The target is a leucine-rich repeat domain superfamily protein from Hexamita inflata: MKRKYQNKINLYYSRFGPFLEINNDPQVRALSFVVELGVTDLRFENCPNARKIPGTIKQLILYFSNLKTVKLAEGAVNLERLYMCSGNAIVNANGLRALQKLNHLDLEKNKLIDLSAIEYLKAKGCLKGLDTNNQSQPSQQEIDESRLW

The starting design is a 93-residue minibinder: MAKDRDELSITVYIDRDVVDEIKDILVRNANVILKAYGLTADNLREKVAELLVNGSIDIPLPNGGTLRITLERLPSDDPDILVFRITATYEKD

Structure prediction before any mutation:
Amino acid sequence: MKRKYQNKINLYYSRFGPFLEINNDPQVRALSFVVELGVTDLRFENCPNARKIPGTIKQLILYFSNLKTVKLAEGAVNLERLYMCSGNAIVNANGLRALQKLNHLDLEKNKLIDLSAIEYLKAKGCLKGLDTNNQSQPSQQEIDESRLW
Amino acid sequence: MAKDRDELSITVYIDRDVVDEIKDILVRNANVILKAYGLTADNLREKVAELLVNGSIDIPLPNGGTLRITLERLPSDDPDILVFRITATYEKD
């Protein structure tokens, strides 16, 4: 029997609902099990084979994943809070335009070259918290990788 | 040894502010385990209730395999957190 879940799952329950943390797991690929667990809050670190965050997630913390784009998160259209401020190198944030429920966005310490998606969300009045400080310059290879996604 | 073997565990950390929901949390996560092995929770309500009372159940599967599910309470360093683990072991010769 082939299982689509990671084989050890840790769930935290409080009055704020279930919270799931997944770190350093190369076996995680499809995240459909997150929907079955009823989780809306996900912290996710260095899972190189993960493909897409489910649309049921409202809070996503995505650290230490060496990401060049927001593609992993762009299908999660119900996101309210997105944090990608540690261990990434985001150059291309254009997928954020679809995340119209975002009220908190932290892209500090990335490599953003185009803020137009963020300015679009600000103009719609949905962002209550925003951090795009401390951007460094991307290399040409990083720019090229961000366009292939 | 079985030719097809699998193990899945769900550990739940439950804050005392939702302690009255423990049974529902355990039932929900047992049902997630059943679904992971292709079973429907509706047909197995009595088995899930037995798990909560006795701490283990065995479920023969249509493919000839056997699913054993156990429930245990684990120690917690935090007095405001209760910890339970539900473990499924699947085997088919």

At the starting site, the binder's first strand pairs through backbone hydrogen bonds with the target strand running from Ile9 to Tyr13. The following binder loop meets target Arg15, and the first binder helix reaches target Glu36 and Leu37. All structures and binding effects here are computed, and none is measured. Each round mutates the template, the best design so far; residues are the binder's unless marked as the target's.

What does T40E do in a binder loop?

Prediction: The calculation is indifferent, and the template stays. Neither threonine nor glutamate holds on to the target, so the added charge has no evident partner.

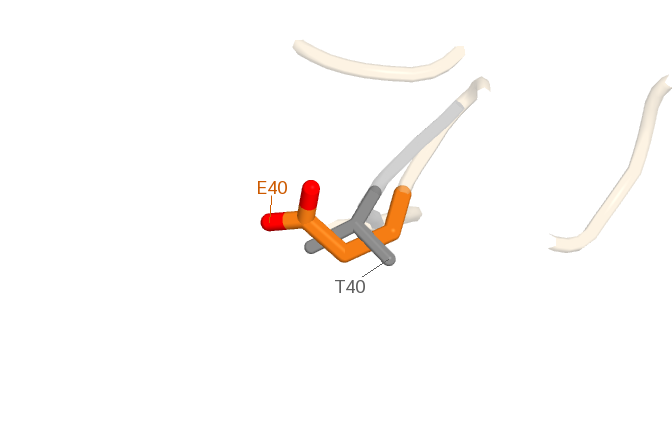
T40E has no target residue near enough to draw; close-ups show old side chains in gray, new ones in orange and target residues in blue. Dashes in these pictures mark polar contacts in a single prediction; the discussion ignores those that don't recur across predictions.

How does D4E fare on the first strand?

Prediction: Binding is predicted to be about the same, so the template stands. The longer glutamate loses Asp4's hydrogen bond to the backbone of target Met1, suggesting that this bond contributes little.

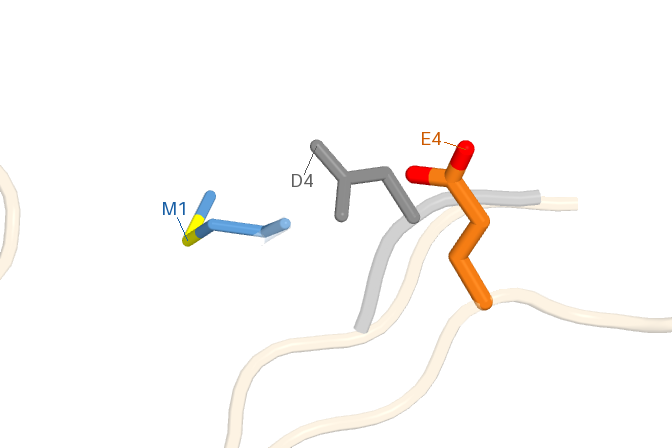
D4E with target Met1.

What follows from Y13F, farther along that strand?

Prediction: The calculation has no preference, and tyrosine stays. Phenylalanine keeps the contacts with target Asn10 and Tyr12 and the backbone bonds to target Leu11 and Tyr13. The hydroxyl appears dispensable.

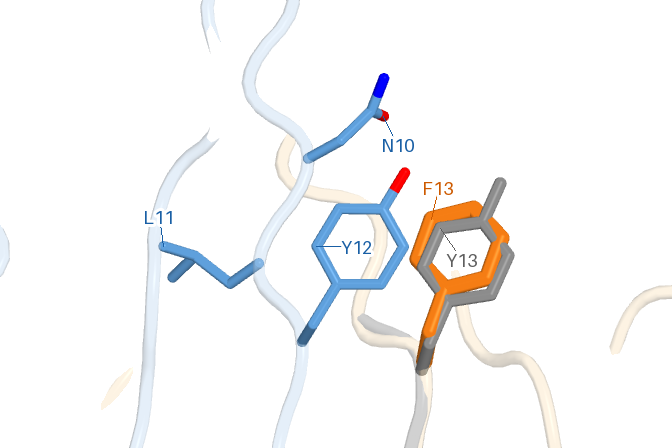
Y13F with target Asn10, Leu11 and Tyr12.

How does the first strand respond to E7I+S9R?

Prediction: Little change in binding is expected, and neither mutation is kept. Position 7 moves its backbone bond from target Arg3 to Asn7, while position 9 keeps only its pairing with target Ile9. Backbone bonding may be fairly insensitive to these side chains.

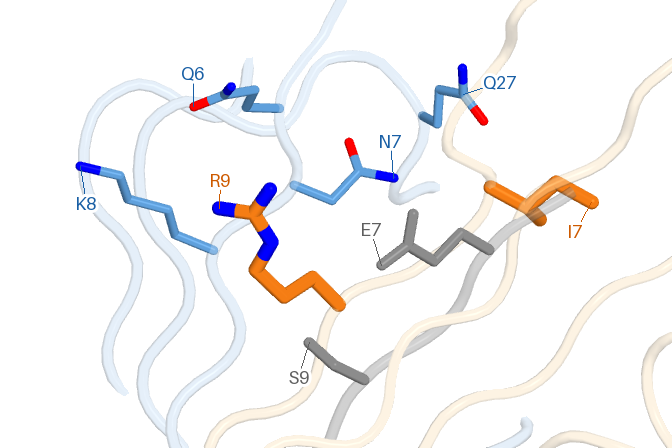
E7I+S9R with target Gln6, Asn7, Lys8 and Gln27.

What is the effect of L26A in the first helix?

Prediction: This design is predicted to bind far better and becomes the template. Neither residue has a lasting target contact, but the binder settles differently. Its bonds to target Met1 and Arg3 disappear, while Arg5 gains a salt bridge with target Asp25 and contact with Gln27. The effect seems indirect, perhaps because a smaller side chain lets the helix sit differently.

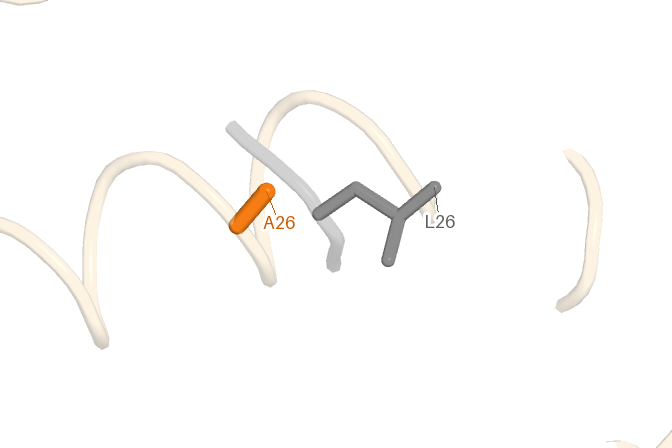
L26A, with no target residue near enough to draw.

What comes of D17E+N29M, in the loop and first helix?

Prediction: The pair is favored by the calculation and carried forward. Glu17 rests against target Arg15, which the shorter aspartate only grazed. Met29 gives up asparagine's hydrogen bond to target Tyr13 and brushes Leu37. As the binder moves, Ile10, Val12 and Ile14 meet target Leu37, Leu11 and Tyr13, respectively, and Arg5 loses its new contacts. Better hydrophobic packing may contribute, but neither mutation can be credited alone.

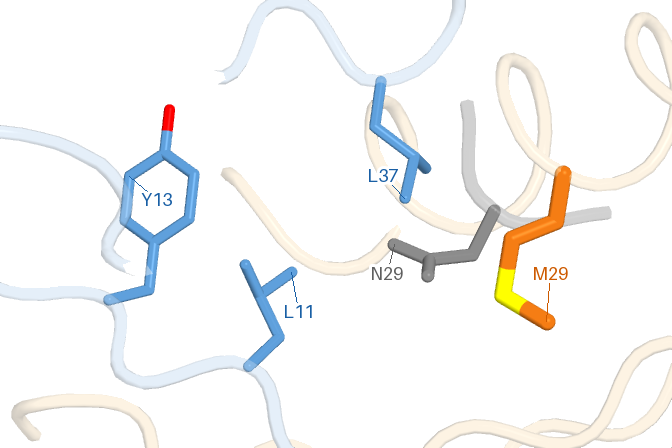
N29M with target Leu11, Tyr13 and Leu37.

Where does S9Y+M29R lead?

Prediction: It is predicted to weaken binding greatly and is dropped. Tyr9, like serine, only skims target Ile9. Arg29 leans on target Leu37, but the repositioned binder loses contacts from Glu21 to target Tyr13, Ile25 to target Leu11 and Arg28 to target Glu36. A charge may suit this hydrophobic patch poorly, though Tyr9 could also be responsible.

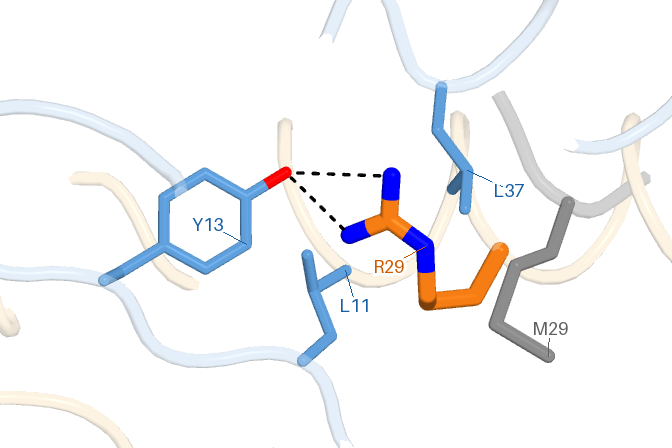
M29R with target Leu11, Tyr13 and Leu37.

What happens with D15S+I25V, in the strand and helix?

Prediction: Predicted binding holds level, leaving the template unchanged. Ser15 loses contact with target Ser14 but keeps the backbone pairing with target Tyr13. Val25, still hydrophobic, covers target Leu11 and Tyr13 as isoleucine does.

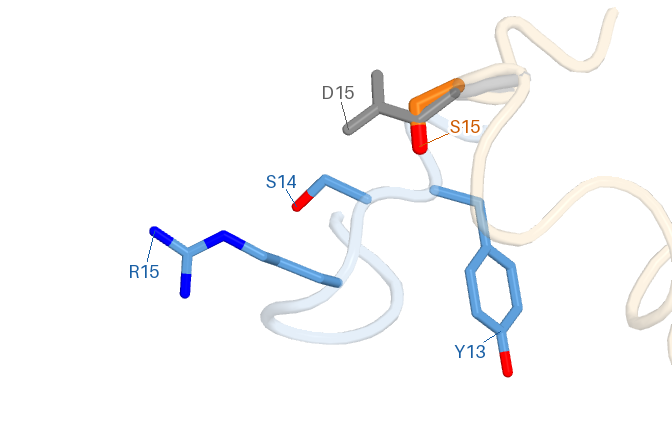
D15S with target Tyr13, Ser14 and Arg15.

How does T11Y+E21V compare with the template?

Prediction: The calculation rates them about equally, so the template remains. Tyr11 keeps the backbone bonds to target Ile9 and Leu11 and adds contact with Asn7. Val21 meets target Tyr13 as glutamate does. Losses elsewhere, at Val12, Ile14 and Arg85, may offset any gain.

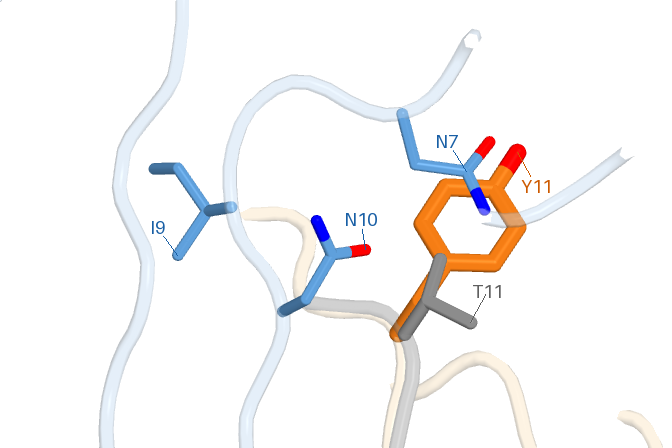
T11Y with target Asn7, Ile9 and Asn10.

What does L8Y+E17V do in the strand and loop?

Prediction: The pair is strongly disfavored by the calculation and set aside. Leu8 lies against target Phe33, whereas the larger, more polar tyrosine hydrogen-bonds to target Gln27 instead. Val17, short and uncharged, scarcely reaches target Arg15. Ile10, Val12 and Ile14 also lose contacts, and either mutation could be the cause.

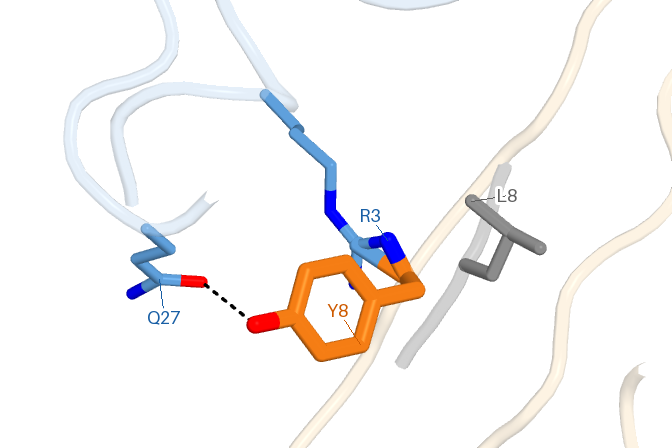
L8Y with target Arg3 and Gln27, the old binder overlaid on the new pose.

What results from V32G+R85H, in the first helix and fourth strand?

Prediction: The design is predicted to bind better and takes over as template. Val32 touches target Phe33 and Glu36; glycine instead makes a backbone hydrogen bond to target Ser32. Asn31 now meets target Glu36, Lys35 meets target Ser32, and Ile10 moves from target Leu37 to Phe33. His85 loses arginine's bond to target Asn7. Removing valine's side chain may let the helices approach more closely, although the two mutations are not separated.

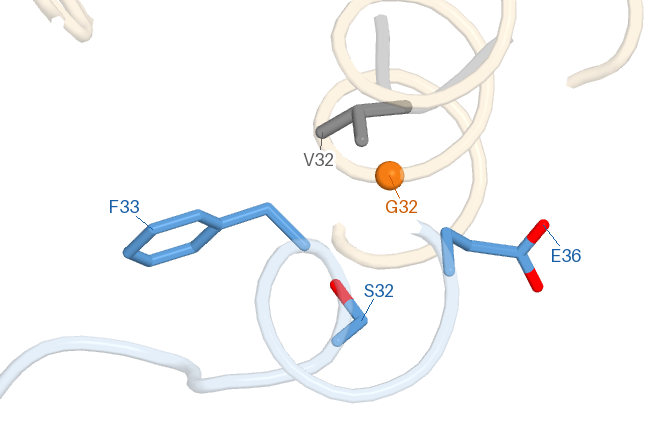
V32G with target Ser32, Phe33 and Glu36.

How do the strand and helix take L8D+R28D?

Prediction: Binding is predicted to be far worse, and the template is retained. Asp8 abandons target Phe33, as does Ile10, and Gly32 loses its hydrogen bond. Asp28 still touches target Glu36 and Leu37, but puts a negative charge beside a glutamate. Both lost hydrophobic contact and charge repulsion are plausible causes.

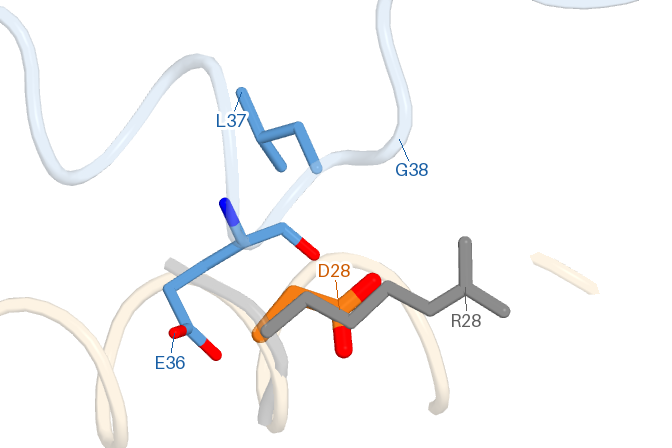
R28D with target Glu36, Leu37 and Gly38.

What is the outcome of I14W+N31Y, in the same strand and helix?

Prediction: These mutations are predicted to weaken binding and are not adopted. Trp14 still meets target Tyr13, and Tyr31 still meets target Glu36. However, Glu17 loses its contact and salt bridge with target Arg15, and Glu21 leaves target Tyr13. The bulkier rings may displace their neighbors.

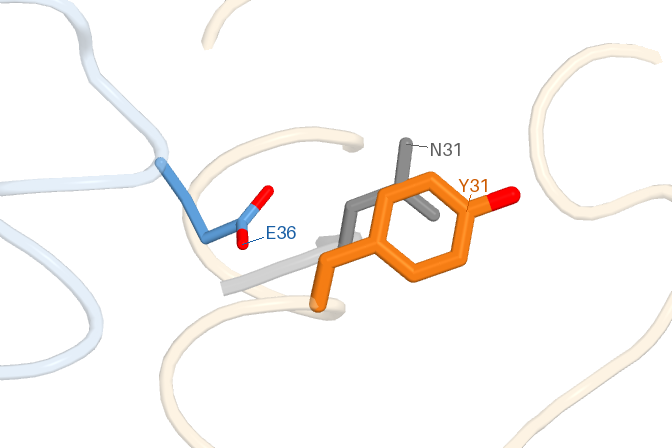
N31Y with target Glu36.

What does K35Y do in the first helix?

Prediction: The calculation sees little difference, and lysine stays. Tyrosine keeps the contact with target Ser32 but cannot form the salt bridge to target Glu36. The bridge from Glu17 to target Arg15 also goes, so neither seems essential.

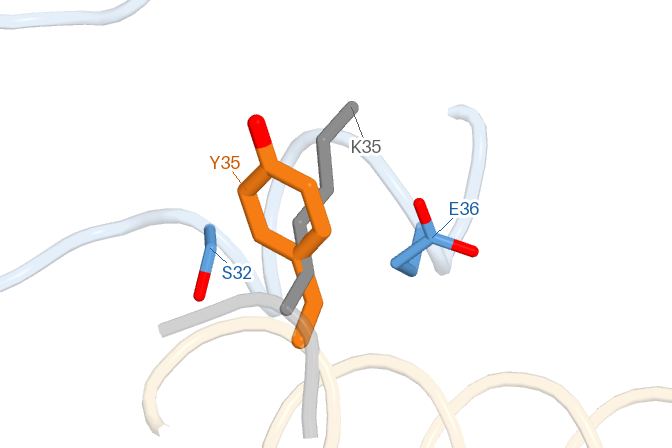
K35Y with target Ser32 and Glu36.

How does T11S+H85N fare in the first and fourth strands?

Prediction: The calculation strongly disfavors it, so it is discarded. Ser11 keeps threonine's hydrogen bonds and adds contact with target Asn10, while Asn85 gains a bond to target Asn7. Elsewhere, Asn31 leaves target Glu36 and Gly32 loses its bond to target Ser32. The local contacts do not explain so large a drop.

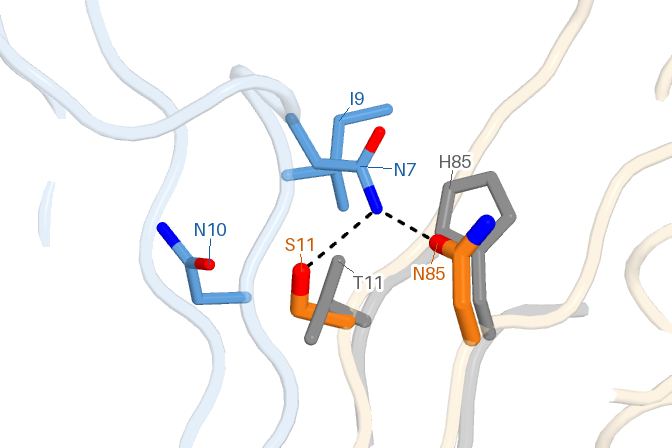
T11S+H85N with target Asn7, Ile9 and Asn10.

What follows from V12P+V18I, in the strand and loop?

Prediction: This design is predicted to bind much worse and is not kept. Pro12 loses valine's contact with target Leu11. Ile18 retains target Tyr13 but loses Ser14 and Arg15, and the binder changes position. Proline lacks a backbone amide hydrogen and may distort the strand, though it is not tested alone.

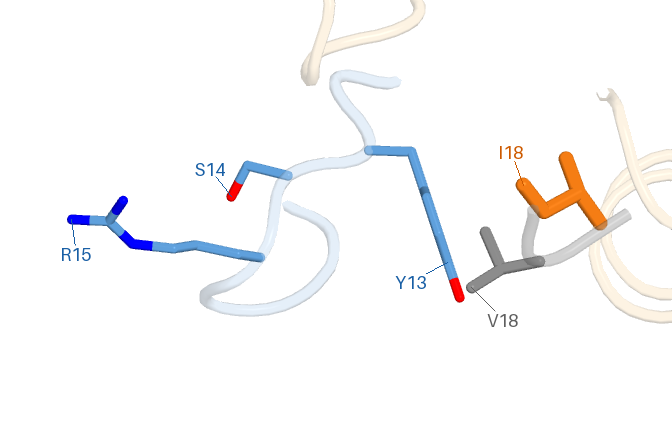
V18I with target Tyr13, Ser14 and Arg15.

What is the effect of E7D+L8I on the first strand?

Prediction: It is predicted to weaken binding sharply, and the template stays. Position 7 trades a faint contact with target Arg29 for one with Gln27. Ile8 loses target Phe33, and as the binder moves, Glu21, Ile25 and Arg28 lose contacts too. Isoleucine branches closer to the backbone than leucine, so shape may matter here, though Asp7 could share responsibility.

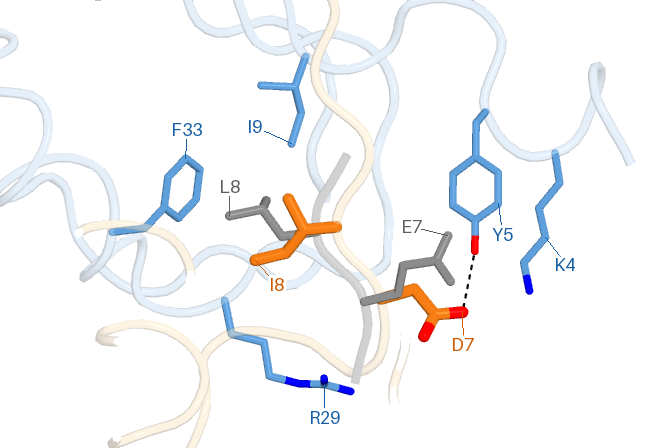
E7D+L8I with target Lys4, Tyr5, Ile9, Arg29 and Phe33.

The best design carries L26A+D17E+N29M+V32G+R85H. It is predicted to bind far better than the start, with a confidently modelled interface: MAKDRDELSITVYIDREVVDEIKDIAVRMANGILKAYGLTADNLREKVAELLVNGSIDIPLPNGGTLRITLERLPSDDPDILVFHITATYEKD

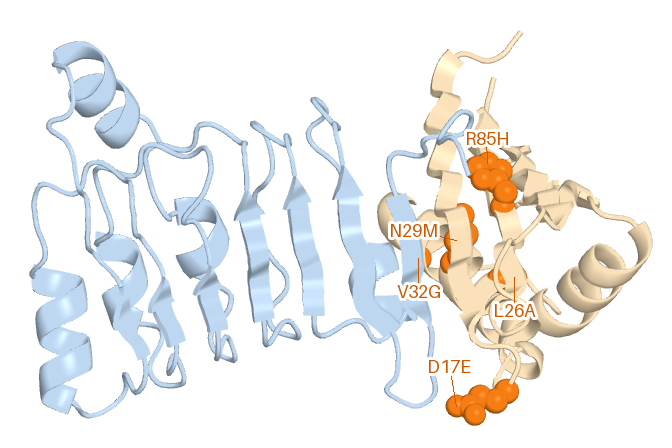
The final complex, with the target in pale blue, the binder in pale orange and side chains that differ from the start as orange spheres.

The predictions favor a binder whose positions 11, 13 and 15 pair through the backbone with target Ile9, Leu11 and Tyr13, with some freedom of side chain. Hydrophobic Leu8 and Ile10 cover target Phe33, while Val12, Ile14 and isoleucine or valine at 25 cover target Leu11 and Tyr13. In the loop, Glu17 and compact Val18 meet target Arg15. The first helix does best with small Ala26 and Gly32, uncharged Met29, and Arg28 beside target Glu36 and Leu37.

The calculations argue against replacing Leu8, since every substitution there loses target Phe33 and accompanies a large drop. They also caution against proline at 12, an acid at 28, arginine at 29, bulky rings at 14 and 31, and Ser11 with Asn85. These warnings all come from paired mutations, so the blame on any single residue remains an inference.